A tryptophan near the target's C-terminus is the landmark of this site, with aromatic side chains of the starting binder gathered around it. The target is a Myb/SANT-like domain-containing protein from Dendrobium, and the binder is a helical miniprotein of 94 residues. None of these binders has been made or assayed, so all structures and binding effects are predictions.

Target sequence: MRKQRECGPPTTWDIDSTLLYCDICIGEIELGNRPNTHFNKEGWTNLMNKFNSRTEKSYDRTQLKNKWDQLKKDWKLWKDLLRG

Starting binder: MIKDLENLTEEEAKEILEEFKKKSGIKSKEEAFQAFDVAVRMFRIEALSSDEDEIKEILEHLKVYKRIFEKLGFTNYPPYKYLEIYIAEIEALQ

Computed backbone of the complex, before any changes:
């Protein structure tokens, strides 16, 4: 069991890694790991493990949550455009 | 609120895209398509966690964006294909 994860360089997010992250999030929701508006502990653990394994990066939970928050903010911009 | 897909004009569609680019700081059409590709996935994510009424609202949003792409002639770009796919998938949840 890891006690802490090495904090690497600043995150870099190209389109391919961003889309992969979204797809992994969809999978965790399908597993029931976002029962309300928040991923649970298992969800964050799985997101971190799956994303880092597939991209060979070492992002921690905070870096992934910051990306999630950015995606939600950007998505709300698209949603709000249609309200006028 | 998106009210009338049949009456959406090309000028209205252009205004929506330009407003997105202005508010997001995105300057190129390619970057806007990439951002929209991500946004469509977020709409799908929210539909998976939503009740029936919220799913209907999400479908309305996606259908408006699909119509915008049609009005602007963007039907051969990848985001349009994803709109078609995700609308069908979300309708299957109904």
């Amino acid at each position: 069991m890891r006690k802490q994860r090495e904090c690497g360089p600043p995150t870099t997010w190209d389109i391919d890694s961003t889309l992969l992250y979204c797809d992994i999030c969809i999978g965790e929701i399908e597993l029931g790991n976002r029962p309300n508006t928040h991923f649970n502990k298992e969800g964050w653990t799985n997101l971190m493990n799956k994303f880092n394994s597939r991209t060979e990066k070492s992002y921690d939970r905070t870096q992934l949550k910051n990306k999630w928050d950015q995606l939600k903010k950007d998505w709300k911009l698209w949603k709000d455009l249609l309200r006028g | 609120m998106i009210k009338d897909l049949e009456n959406l004009t090309e000028e209205e569609a252009k205004e929506i895209l330009e407003e997105f680019k202005k508010k997001s700081g995105i300057k190129s059409k390619e970057e806007a398509f990439q951002a929209f590709d991500v946004a469509v996935r977020m709409f799908r994510i929210e539909a998976l966690s939503s009740d029936e009424d919220e799913i209907k609202e999400i479908l309305e949003h996606l259908k408006v964006y699909k119509r915008i792409f049609e009005k602007l002639g963007f039907t051969n770009y990848p985001p349009y294909k994803y709109l078609e796919i995700y609308i069908a998938e979300i309708e299957a949840l109904q």

Each step mutates the current lead, initially the starting binder.

## Step 1: S24M, E60R, L93E

Binder S24 grazes target L77, while E60 and L93 have no lasting partner. The predicted effect of S24M, E60R and L93E on binding is positive, and this variant becomes the current lead. M24 rests against target D74 and L77, and R60 hydrogen-bonds to the backbone of target L82. Either could explain the gain, whereas E93 remains uninvolved.

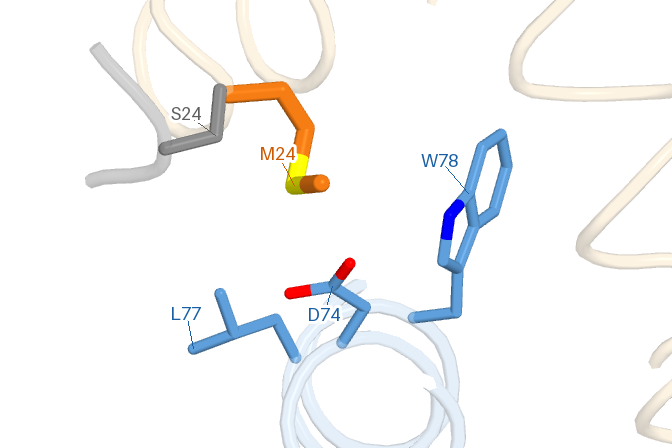
S24M beside target D74, L77 and W78, with the old side chain gray, the new one orange and target residues blue. Here and below, any dashes link polar atoms that lie close in one sampled model; the text goes by what most predictions agree on, which may be fewer bonds.

## Step 2: I2F, F36L, F43R

Binder F36 lies against target W78, F43 meets both W75 and W78, and I2 has no stable contact. Once I2F, F36L and F43R are introduced, the modelled interaction weakens sharply. L36 keeps its partner and F2 brushes target L82. R43 loses target W78 and sits near K79, suggesting charge repulsion as well as poorer packing.

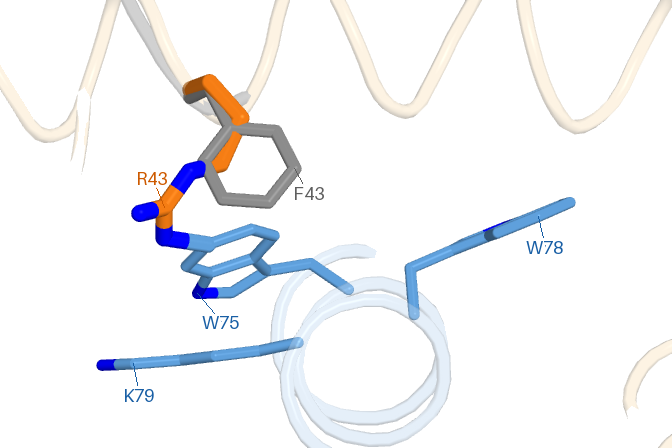
F43R with target W75, W78 and K79.

## Step 3: R41I

Binder R41 stretches across target L19, C22, D23 and I26, forming a salt bridge with D23. What R41I does to predicted binding is reduce it. I41 reaches only target C22, so the loss of both length and charge is the likely cost.

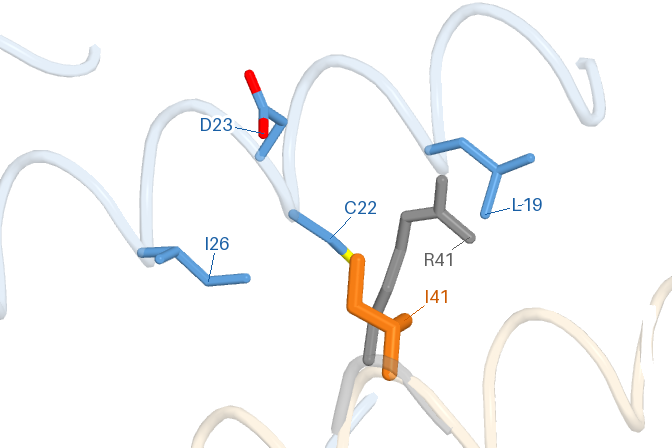
R41I with target L19, C22, D23 and I26.

## Step 4: M24F, F36M, L48E

Binder M24 contacts target D74 and L77, F36 contacts W78, and L48 covers I29 and E30. Relative to the current lead, M24F, F36M and L48E make the computed interaction weaker. M36 retains target W78, but F24 gives up D74 and E48 gives up E30. Placing one glutamate near another may contribute.

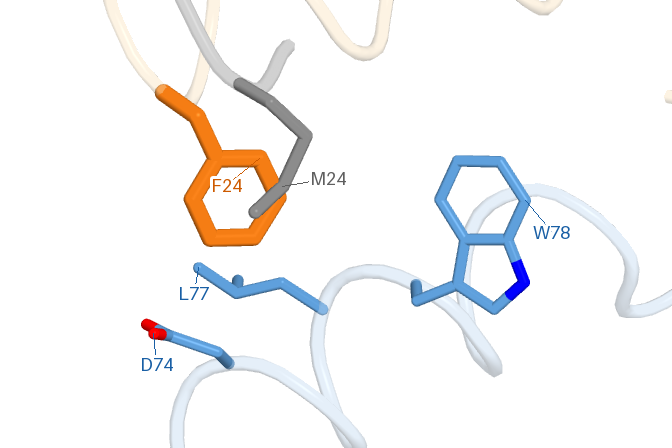
M24F with target D74, L77 and W78.

## Step 5: F36L, F43D, E46M

Binder F36 and F43 share target W78, and F43 and E46 share W75. E46 also forms a salt bridge with target K72. Together, F36L, F43D and E46M weaken the predicted association. L36 keeps its contact and D43 hydrogen-bonds to target W75. However, D43 leaves target W78 and M46 cannot pair with K72, losses that probably outweigh the new bond.

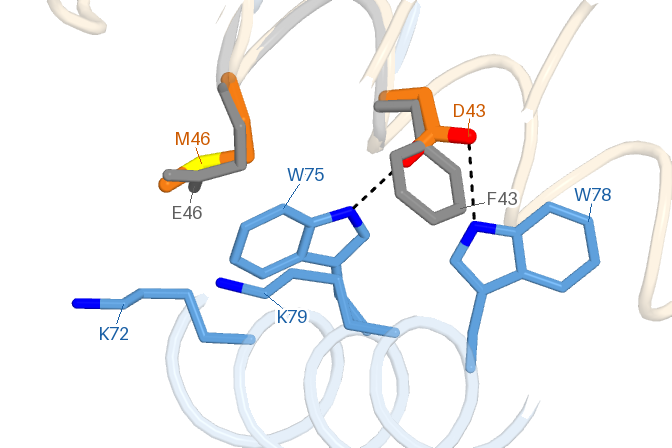
E46M and F43D with target K72, W75, W78 and K79.

## Step 6: K23P, L48T, V64P

Binder K23 skims target D80 and L81, L48 covers I29 and E30, and V64 meets L82. K23P, L48T and V64P greatly weaken predicted binding. The local changes are modest: P23 grazes target L77, T48 keeps I29 and P64 keeps L82. Both prolines fall within binder helices, making disrupted backbone hydrogen bonding a likelier cause.

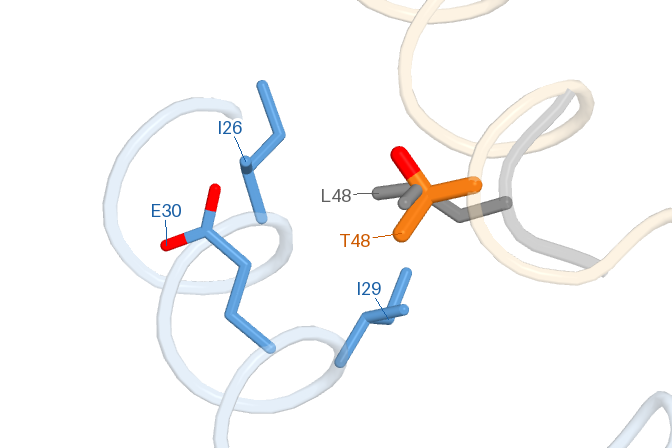
L48T with target I26, I29 and E30.

## Step 7: R41G, F43E, R60Y

Binder R41 pairs with target D23, F43 lies against W75 and W78, and R60 bonds to the L82 backbone. The computed effect of R41G, F43E and R60Y on binding is strongly negative. No reliable bound arrangement emerges, so new contacts cannot be assigned. Removing a salt bridge and aromatic packing together may be too much for the interface.

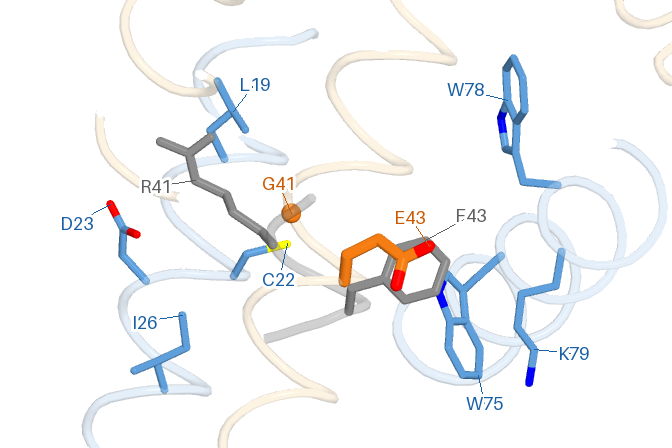
R41G and F43E with target residues including D23, W75 and W78.

## Step 8: I2Y, Q34V, E46R

Binder I2 has no regular partner, Q34 touches target I15, and E46 pairs with K72 beside W75. With I2Y, Q34V and E46R in place, the predicted interaction weakens. Y2 brushes the target's C-terminus and V34 retains I15. R46 still meets target W75, but the charge reversal removes the K72 salt bridge, a plausible source of the decline.

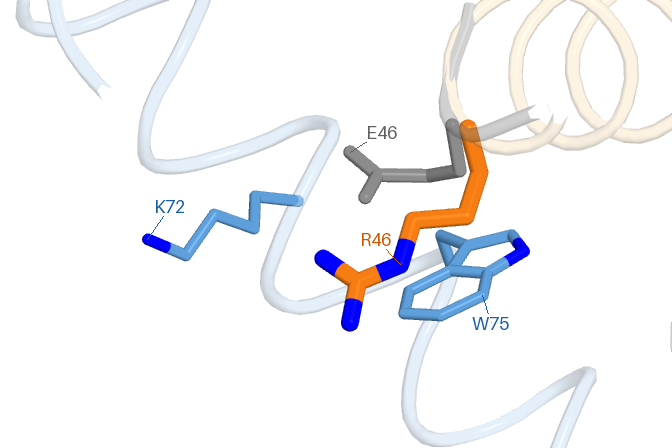
E46R with target K72 and W75.

## Step 9: A39E, I45N, E54D

Binder A39 touches target W78, I45 sits among C22, I26, I29 and W68, and E54 pairs with K79. The A39E, I45N and E54D variant does essentially nothing to predicted binding and is not retained. E39 keeps target W78, D54 loses its salt bridge, and N45 hydrogen-bonds to the backbone of target C22 and I26 while preserving most of the packing. Gains and losses may cancel.

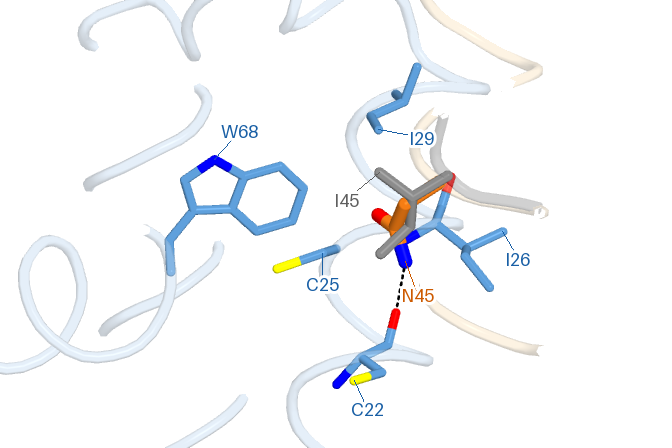
I45N with target C22, C25, I26, I29 and W68.

## Step 10: A39V

Binder A39 presents only a methyl group to target W78. Relative to the current lead, A39V makes the modelled interaction neither appreciably stronger nor weaker, so alanine stays. V39 meets the same tryptophan, suggesting that extra bulk fits here but adds little.

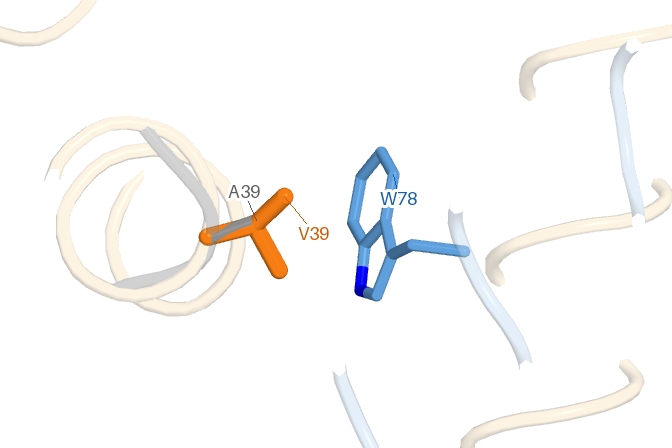
A39V with target W78.

## Step 11: F20Y, R41Y, Y65V

Binder F20 contacts target W78 and L81, and R41 pairs with D23. Binder Y65 lies against target W78 and L82 and hydrogen-bonds to the W78 backbone. F20Y, R41Y and Y65V severely weaken the computed association. Y20 and Y41 keep their neighbours, but the salt bridge disappears, and V65 loses both the hydrogen bond and target L82. Packing alone apparently cannot replace these polar links.

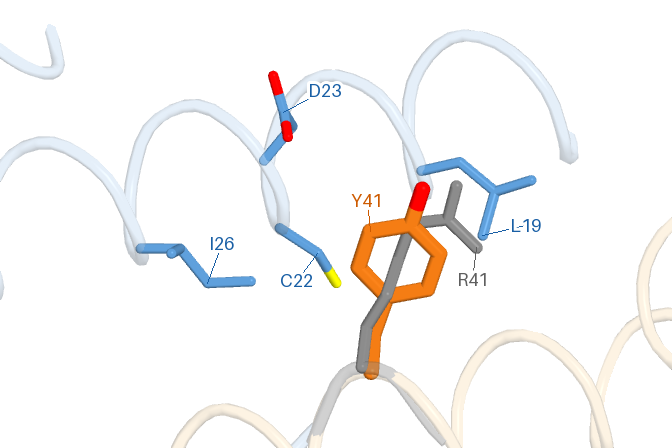
R41Y with target L19, C22, D23 and I26.

## Step 12: M42W

Binder M42 nestles against target L71, K72 and W75. M42W strengthens predicted binding and enters the current lead. W42 keeps those partners and also reaches target C22 and W68. The broad indole probably fills the space between the target helices better than the slender methionine does.

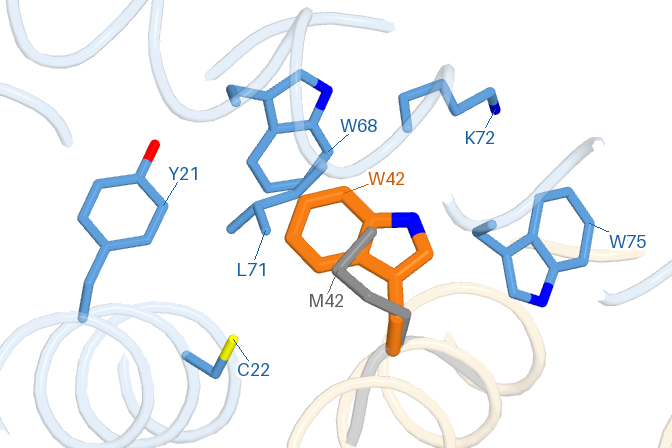
M42W with target Y21, C22, W68, L71, K72 and W75.

## Step 13: I16V, F43V, R60S

Binder I16 grazes target L82, F43 meets W75 and W78, and R60 bonds to the L82 backbone. The effect of I16V, F43V and R60S on modelled binding is strongly negative. V16 remains peripheral, V43 falls short of target W78, and S60 loses the hydrogen bond. Reduced reach at positions 43 and 60 is a likely explanation.

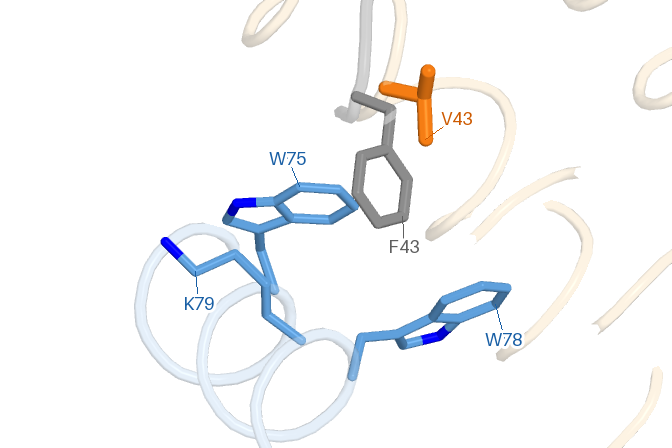
F43V with target W75, W78 and K79.

## Step 14: A32V, F43Y, H61D

Binder A32 has no lasting contact, and F43 meets target W75 and W78. Binder H61 touches target K79 and L82, bonding to the K79 backbone. Once A32V, F43Y and H61D are introduced, the predicted interaction strengthens, and all three join the current lead. V32 brushes target W78, Y43 retains only W75, and binder D61 and E54 both form salt bridges with target R83. This charge pairing may drive the gain, although no mutation is tested alone.

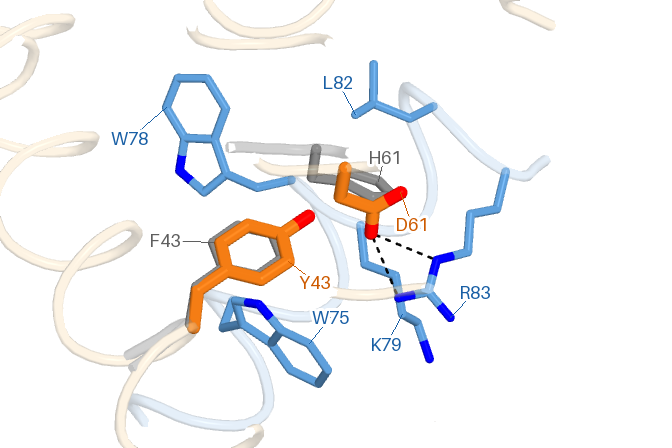
H61D and F43Y with target W75, W78, K79, L82 and R83.

## Step 15: L17S, A39D, I58F

Binder A39 rests on target W78, while L17 and I58 lightly touch W78 and R83, respectively. The L17S, A39D and I58F variant reduces computed binding substantially. S17 loses contact, F58 meets target W75, and D39 only skims W75 and W78. Because glutamate is tolerated at position 39 in step 9, charge alone is an insufficient explanation. S17 may also loosen the binder's core.

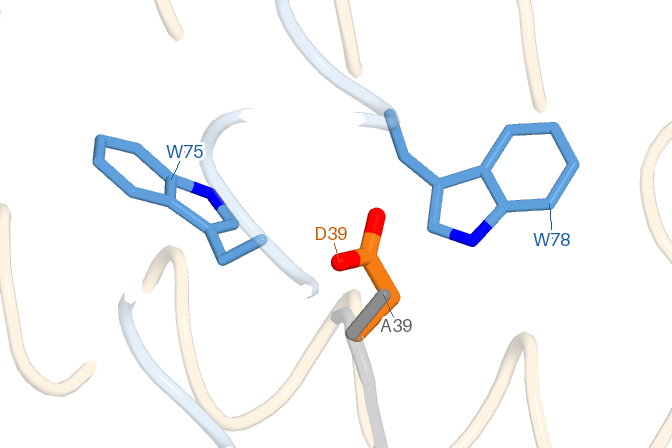
A39D with target W75 and W78.

## Step 16: S49Y

Binder S49 makes glancing contact with target I29 and R34. Relative to the current lead, S49Y makes the predicted interaction weaker. Y49 settles against target I29 and bonds to the R34 backbone, but binder W42 loses target C22, R44 its salt bridge with E30, and Y65 its hydrogen bond to W78. The large ring may shift the whole binder.

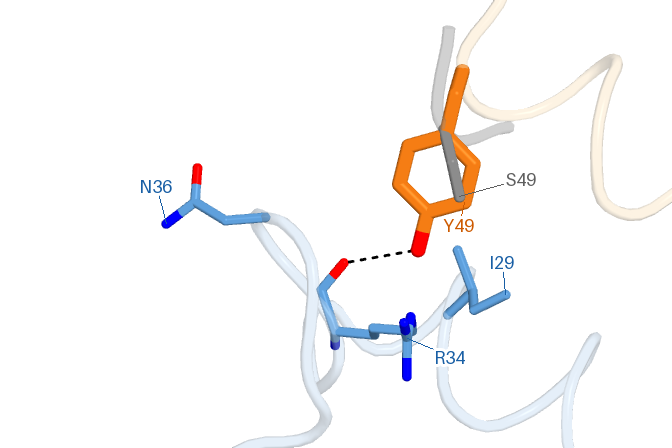
S49Y with target I29, R34 and N36.

## The final design and what the target favors

The best design comes from step 14. It carries S24M, A32V, M42W, F43Y, E60R, H61D and L93E, and is predicted to bind far better than the start, with a confidently modelled interface.

Final binder: MIKDLENLTEEEAKEILEEFKKKMGIKSKEEVFQAFDVAVRWYRIEALSSDEDEIKEILRDLKVYKRIFEKLGFTNYPPYKYLEIYIAEIEAEQ

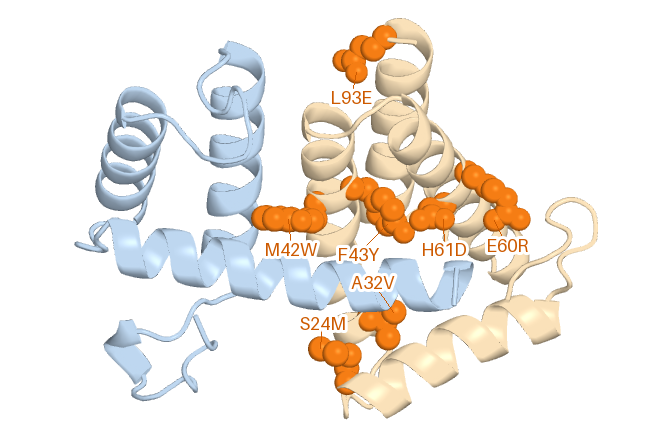
The final complex, with the target pale blue, the binder pale orange and side chains that differ from the start as orange spheres.

The predictions favor an interface built on the binder's second helix. Single mutations give the clearest evidence: tryptophan at 42 fills the site around target W68 and W75, and arginine at 41 combines packing with a salt bridge to target D23.

Combined mutations suggest an aromatic ring at 43 against target W75, glutamate at 46 for K72, and tyrosine at 65 for W78 and L82. They also point to methionine at 24 beside target L77, arginine at 60 (although its backbone bond is absent from the final model), and acidic residues at 54 and 61 around target R83. Positions 39 and 45 tolerate some variation.

The predictions disfavor variants with proline in the helices, small or charged residues at 43, loss of the matching charge at 41 or 46, or a bulky ring at 49.